User: The site on this chorismate mutase combines an aromatic loop with helices that carry both hydrophobic and charged side chains. How can a small protein cover the greasy parts while satisfying the polar groups beside them?

The target is: MADQDQLKALRLRIDSLDEKLLELISERARCAQDAARVKTQTLGEGEAPVFYRPEREAWVLKHIMQLNKGPLDNEEVARLFREIISSCLALEQRLKVAYLGPG

The starting minibinder, 85 residues long, is: SEEYIREAAELDPAAGEVVRQFIEAYAKDDEEALELLRRAVEAFRSGDEELFDEAADALERKLEGSGPRFFREIMKEFMRRVHGQ

In silico complex, binder last:
Amino acid sequence: MADQDQLKALRLRIDSLDEKLLELISERARCAQDAARVKTQTLGEGEAPVFYRPEREAWVLKHIMQLNKGPLDNEEVARLFREIISSCLALEQRLKVAYLGPG
Amino acid sequence: SEEYIREAAELDPAAGEVVRQFIEAYAKDDEEALELLRRAVEAFRSGDEELFDEAADALERKLEGSGPRFFREIMKEFMRRVHGQ
């Protein structure tokens, strides 16, 4: 009886956390799109947008691993953030490709 | 390396720019990556999606970061566009 109530409460808490994670990921994605729009707006005539920033990506992953206190280990946290970063960069990069247009 | 850019640019200037930046960011000091990229660009030029996927998958396994995945996805879109998809 009490154990089932505890389990139900934990499931509701996990659901709430998942909703917050979605909100944060969505906001991060919108920021990536906004950054891409600002970058393309500031390009001079004949300039191409920059598609690849591997040094920045590596810095973000290292930074997140340094902040990690567990219980997921650094490799798992890095894997999760790499997917988030890659998904958000794909949105940013498609805006940059659309700016170039078909040649 | 510049040969790869020229080959892609002959078919699609946007693809050429993607390849040029990919070389600079991921492959310029890595002969194995340059060889895989050469295979990918040759497959792109011929419209051979299966061979392109093989080379792009190998690049994605070899190189870290989000760039190789983006390279694969956008170059396939360009390849389909160029070859009448």

Advisor: It needs to match shape and polarity together. In the starting model, the binder's helix 2 lies along the target loop bearing Phe51 and Tyr52, while its helix 5 meets the target's helices. All structures and binding outcomes here are computational estimates, and none has been measured.

User: In the first trial, binder Phe22 in helix 2 rests on target Tyr52, and binder Ile74 in helix 5 on target Val97. What is Phe22→Asp/Ile74→Tyr likely to do to binding?

Advisor: Likely diminish it, and no reliable bound structure emerges. A charge replacing an aromatic contact could be costly, as could a bulky ring beside Val97, but the two effects can't be separated.

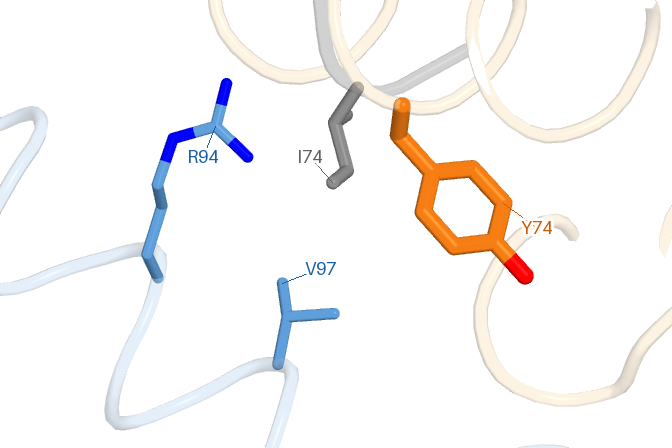
Ile74→Tyr, overlaid on the earlier pose near target Arg94 and Val97, with the old side chain gray, the new one orange and target residues blue. The close-ups each come from a single predicted structure, whose polar contacts are dashed; only those that persist from model to model count as bonds in the text.

User: Would you expect Ile74→Thr alone, at that Val97 contact, to help the binder engage?

Advisor: No, predicted engagement is about the same. Threonine only grazes Val97, and binder Glu73 loses its salt bridge to target Arg94, while binder Glu17 and Val18 gain contacts with the target loop. These may offset each other. The starting design remains the incumbent.

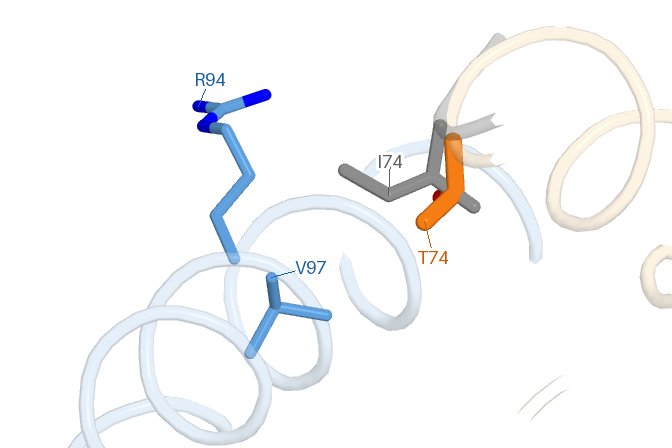
Ile74→Thr near target Arg94 and Val97.

User: Binder Pro13 in helix 2 touches target Gly103, and Arg69 in helix 5 pairs with target Glu83. Does Pro13→Leu/Arg69→Gln show enhanced affinity over the incumbent?

Advisor: No, predicted affinity is diminished, and the binder's placement becomes uncertain. Glutamine cannot form the salt bridge, and leucine lacks proline's rigidity. Either could matter.

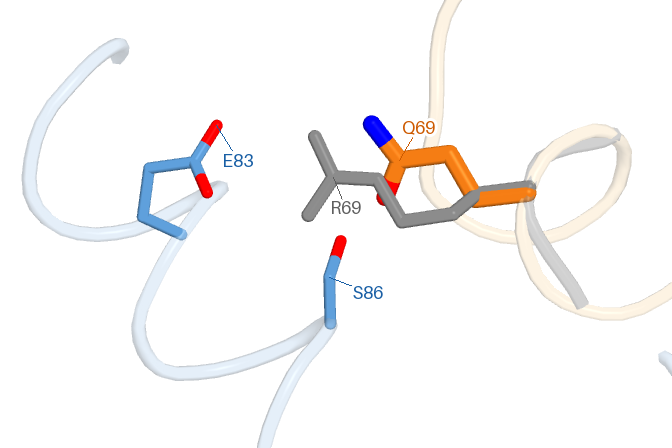
Arg69→Gln, overlaid on the earlier pose near target Glu83 and Ser86.

User: Binder Val18 in helix 2 contacts target Phe51, and Phe70 in helix 5 contacts Phe51, Tyr52, Gln93 and Val97. Should Val18→Ile/Phe70→Leu bind worse?

Advisor: No, it is predicted to bind far better and becomes the incumbent. Ile18 keeps the Phe51 contact, while Leu70 settles against target Leu89 and Ala90 and makes a backbone hydrogen bond to Gln93. Binder Ser66 gains a hydrogen bond to target Ser86 and Ile74 reaches Gln93, though the Glu73 salt bridge goes. The two aliphatic side chains may share the space better, but neither can be credited alone.

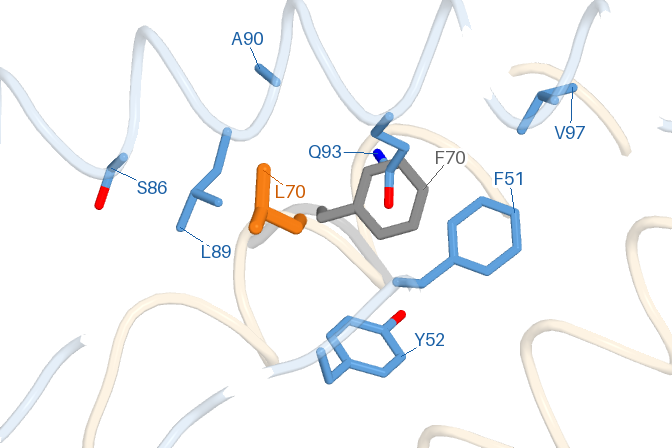
Phe70→Leu among target Phe51, Tyr52, Leu89, Ala90, Gln93 and Val97.

User: Asp12, in a binder loop, has no lasting contact with the target. What is Asp12→Thr likely to do?

Advisor: Likely enhance binding, so it is carried forward. Threonine makes no lasting contact either, leaving the gain unexplained by the interface.

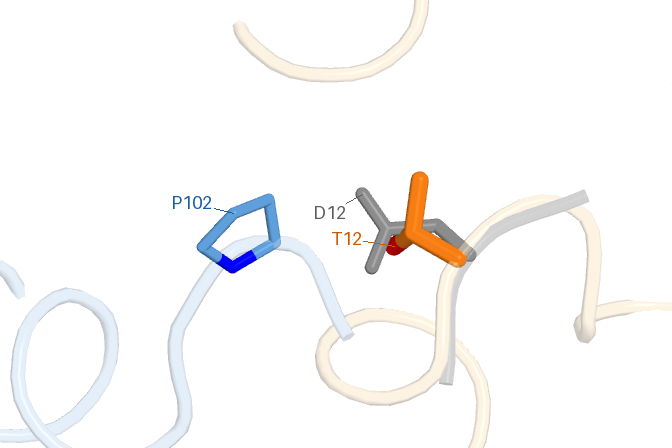
Asp12→Thr near target Pro102.

User: Binder Arg81 in helix 5 also lacks a persistent target contact in the incumbent. Would you expect Arg81→Leu to help?

Advisor: No, it should greatly hinder engagement. Leucine gains no stable contact, so the cause is unclear. The arginine might support the binder's own fold or charge balance.

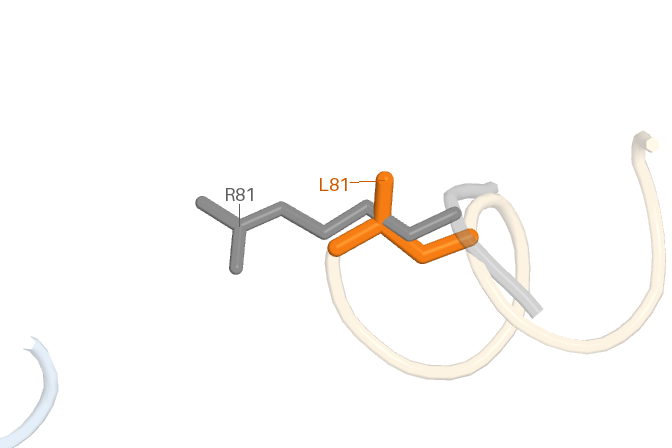
Arg81→Leu, with no target residue close enough to draw.

User: Binder Ile74 now lies against target Gln93 and Val97. Does Ile74→Ala enhance affinity?

Advisor: Yes, predicted affinity rises, and this is the new incumbent. Alanine just brushes Gln93, but binder Glu73 regains its salt bridge with target Arg94. A smaller side chain may let the helix seat itself in a way that suits that pair. The earlier threonine did not do this, though it sat in a different background.

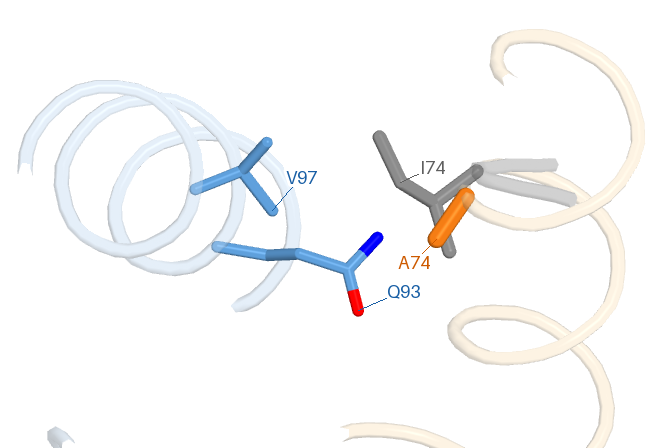
Ile74→Ala near target Gln93 and Val97.

User: Binder Glu17 in helix 2 touches target Ala48 and Leu100. Should Glu17→Asp bind worse?

Advisor: Yes, worse in the prediction. Aspartate keeps Ala48 but loses Leu100, and target Tyr52 trades its contact with binder Ala25 for one with Leu70. The charge is unchanged, so glutamate's extra reach probably matters.

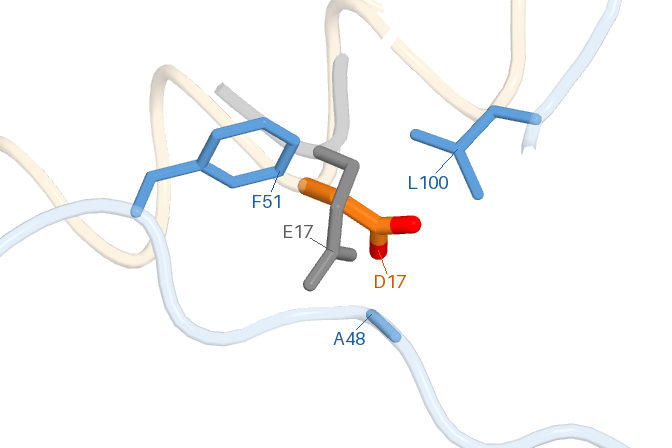
Glu17→Asp near target Ala48, Phe51 and Leu100.

User: The binder's loop residue Thr12 now touches target Gly103, and Phe22 still rests on Tyr52. What is Thr12→Ala/Phe22→Tyr likely to do?

Advisor: Likely diminish binding sharply, with no dependable docking. The added hydroxyl may lack a partner, or the loop may miss its threonine. This trial can't distinguish them.

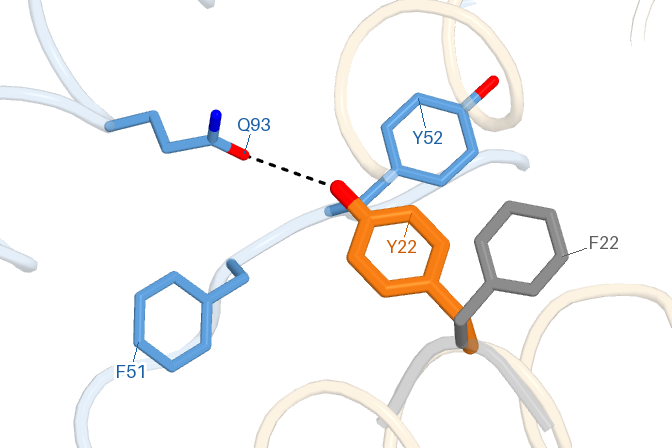
Phe22→Tyr near target Phe51, Tyr52 and Gln93.

User: In helix 5, binder Ala74 skims target Gln93 and Phe78 covers Val97. Would you expect Ala74→Gln/Phe78→Trp to help?

Advisor: No, it should hinder engagement severely, and the model finds no convincing arrangement. Both side chains grow, so crowding is plausible, although either could be responsible.

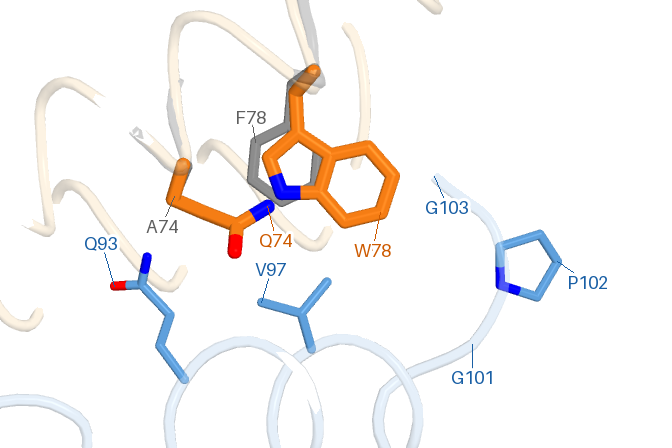
Ala74→Gln/Phe78→Trp, overlaid on the earlier pose near target Gln93, Val97 and Pro102.

User: Binder Gly67 in helix 5 makes only glancing contact with target Tyr52. Does Gly67→Ala enhance affinity?

Advisor: No, predicted affinity falls steeply. The new methyl presses on Tyr52, which also gains binder Leu70 but loses Ala25. Alanine usually suits helices, yet here glycine probably leaves room that the target's ring needs.

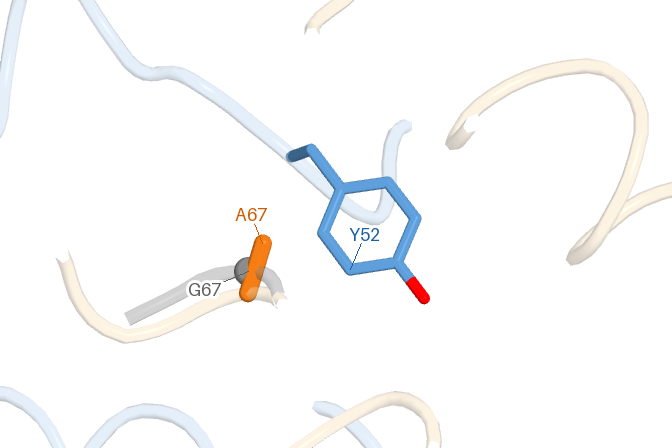
Gly67→Ala beside target Tyr52.

User: Should Phe22→Leu on its own, at the binder's contact with target Tyr52, bind worse?

Advisor: Yes, it is predicted to bind far worse. Leucine still touches Tyr52, but binder Ala25 no longer does. Hydrophobicity alone seems insufficient, and the flat phenyl ring may support the tyrosine better.

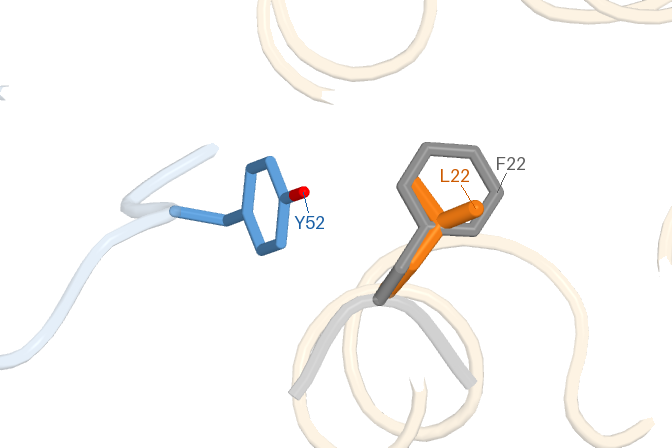
Phe22→Leu beside target Tyr52.

User: Binder Ser66 in helix 5 hydrogen-bonds to target Glu57 through both backbone and side chain, and it nestles against and bonds to Ser86. What is Ser66→Leu likely to do?

Advisor: Likely diminish binding greatly, leaving no trustworthy complex. Leucine removes the hydroxyl and probably overfills a tight, polar spot.

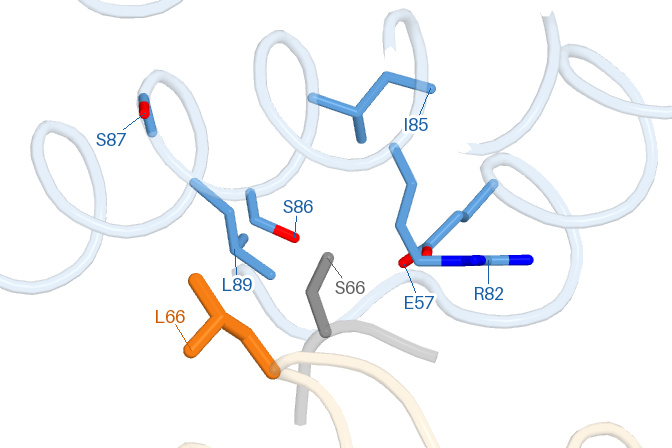
Ser66→Leu near target Glu57, Ile85, Ser86 and Leu89.

User: Would you expect the smaller Ser66→Ala to help at those same contacts?

Advisor: No, it should hinder engagement, though less severely. Alanine keeps the backbone bond to Glu57 and the packing on Ser86, but loses both side-chain hydrogen bonds. That suggests the hydroxyl matters in addition to small size.

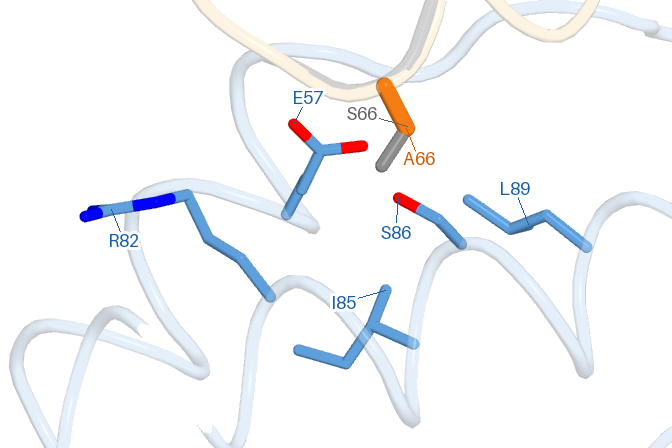
Ser66→Ala near target Glu57 and Ser86.

User: Binder Ile18 sits on target Phe51, while Gly67 grazes Tyr52. Does Ile18→Leu/Gly67→Lys enhance affinity?

Advisor: No, predicted affinity is much diminished, and the binding mode is unresolved. Since even alanine is costly at 67, lysine is a reasonable suspect, but the effect of Leu18 is unknown.

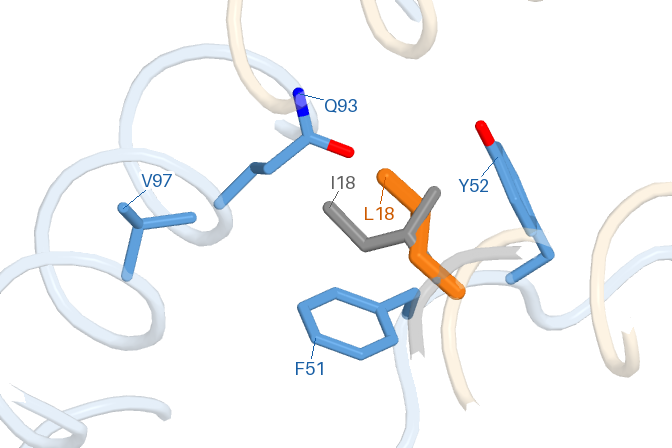
Ile18→Leu near target Phe51, Tyr52, Gln93 and Val97.

User: Binder Thr12 touches target Gly103, and Ala25 in helix 2 lies against Tyr52 and Pro54. Should Thr12→Pro/Ala25→Gly bind worse?

Advisor: Yes, far worse by the prediction. Pro12 holds no contact and Gly25 only brushes Pro54, although binder Leu70 picks up target Tyr52 and Ala74 moves against Gln93. Glycine removes packing and can loosen a helix, while proline constrains the loop, so both may contribute.

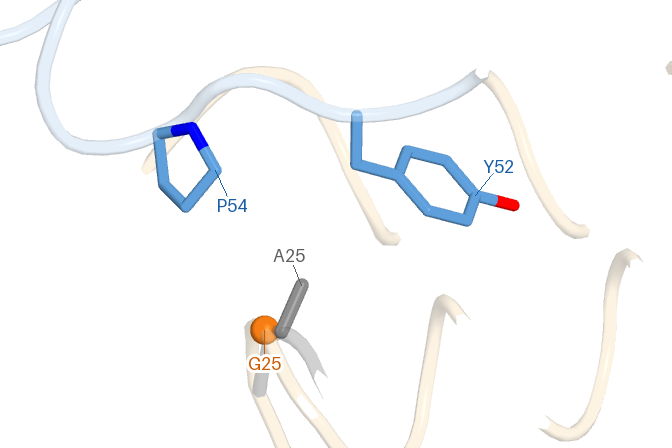
Ala25→Gly near target Tyr52 and Pro54.

User: Binder Gln21 in helix 2 hydrogen-bonds to the backbone of target Pro49 and Phe51, and lies against Phe51 and Tyr52. What is Gln21→Met likely to do?

Advisor: Likely diminish binding drastically, with no credible docked model. Methionine is similar in length but lacks the amide, which probably fastens the binder to the loop's exposed backbone.

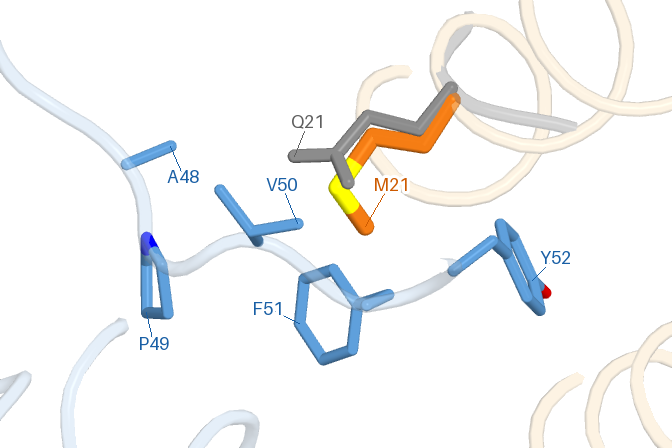
Gln21→Met, overlaid on the earlier pose near target Pro49, Phe51 and Tyr52.

User: Back at the binder serine that bonds to target Glu57 and Ser86, would you expect Ser66→Glu to help?

Advisor: No, it should hinder engagement greatly, and no clear placement is found. Glutamate is polar, but it adds bulk and puts a negative charge beside Glu57. Together with leucine and alanine, it points to a need for a small hydrogen-bond donor.

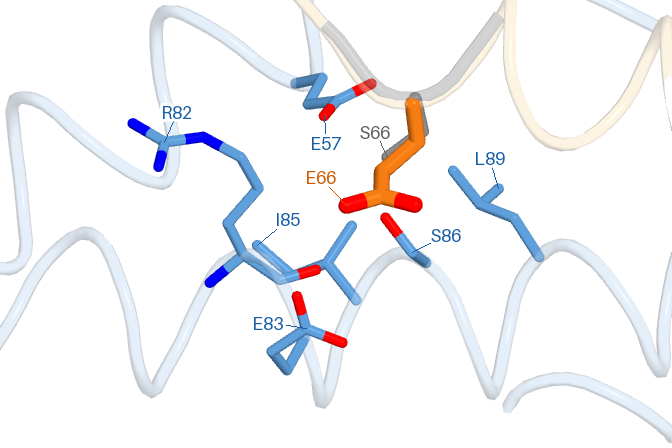
Ser66→Glu, overlaid on the earlier pose near target Glu57, Arg82, Glu83 and Ser86.

User: Does Ile18→Phe, where the binder meets target Phe51, enhance affinity?

Advisor: No, predicted affinity is far lower. The ring reaches Phe51, Tyr52, Gln93 and Val97, the same residues that binder Phe70 touched at the start. An aromatic ring in that space may wedge the surfaces apart despite its broader contact.

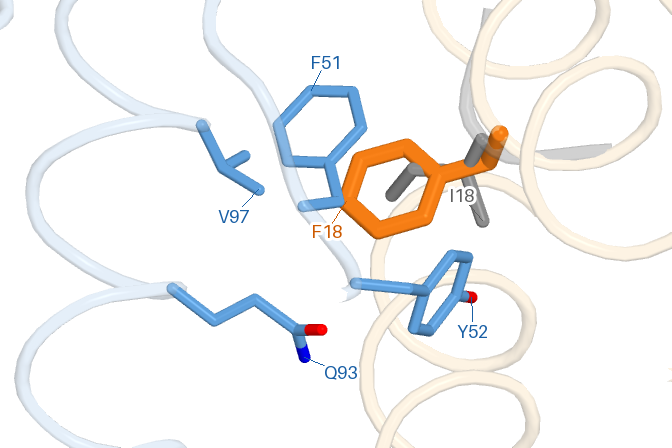
Ile18→Phe among target Phe51, Tyr52, Gln93 and Val97.

User: Which design comes out best overall?

Advisor: The one carrying Asp12→Thr/Val18→Ile/Phe70→Leu/Ile74→Ala. It is predicted to bind far better than the start, with a confidently modelled interface.

Its sequence is: SEEYIREAAELTPAAGEIVRQFIEAYAKDDEEALELLRRAVEAFRSGDEELFDEAADALERKLEGSGPRLFREAMKEFMRRVHGQ

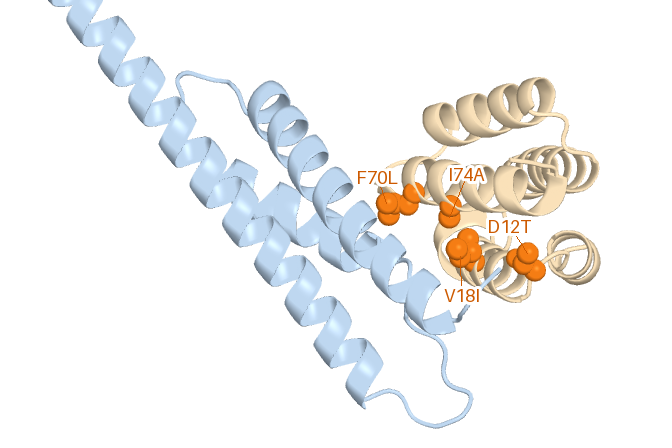
The final complex, with the target pale blue, the binder pale orange and side chains that differ from the start as orange spheres.

User: What does this target want from a binder?

Advisor: Along the target loop, the predictions favor a close fit around Phe51 and Tyr52: isoleucine at binder position 18, phenylalanine at 22, glycine at 67 to leave room, and a glutamine amide at 21 to bond to the backbone. Binder Ala25 and Tyr26 cover target Tyr52 and Pro54, and Glu17 has the length to reach Leu100.

Along the target's helices, they favor serine at binder position 66 between Glu57 and Ser86, leucine at 70 against Leu89 and Ala90 (tested only alongside Ile18), and a small alanine at 74. Binder Phe78 covers Val97, while Arg69 and Glu73 pair with target Glu83 and Arg94, though none of these three is tested alone. Thr12 and Arg81 are also preferred, for unclear reasons.

The predictions weigh against extra bulk at binder positions 18, 66 and 67, a negative charge beside target Glu57, and hydrophobic substitutes for the hydrogen-bonding Gln21 and Ser66. At this site, fit appears to matter more than how much a side chain touches.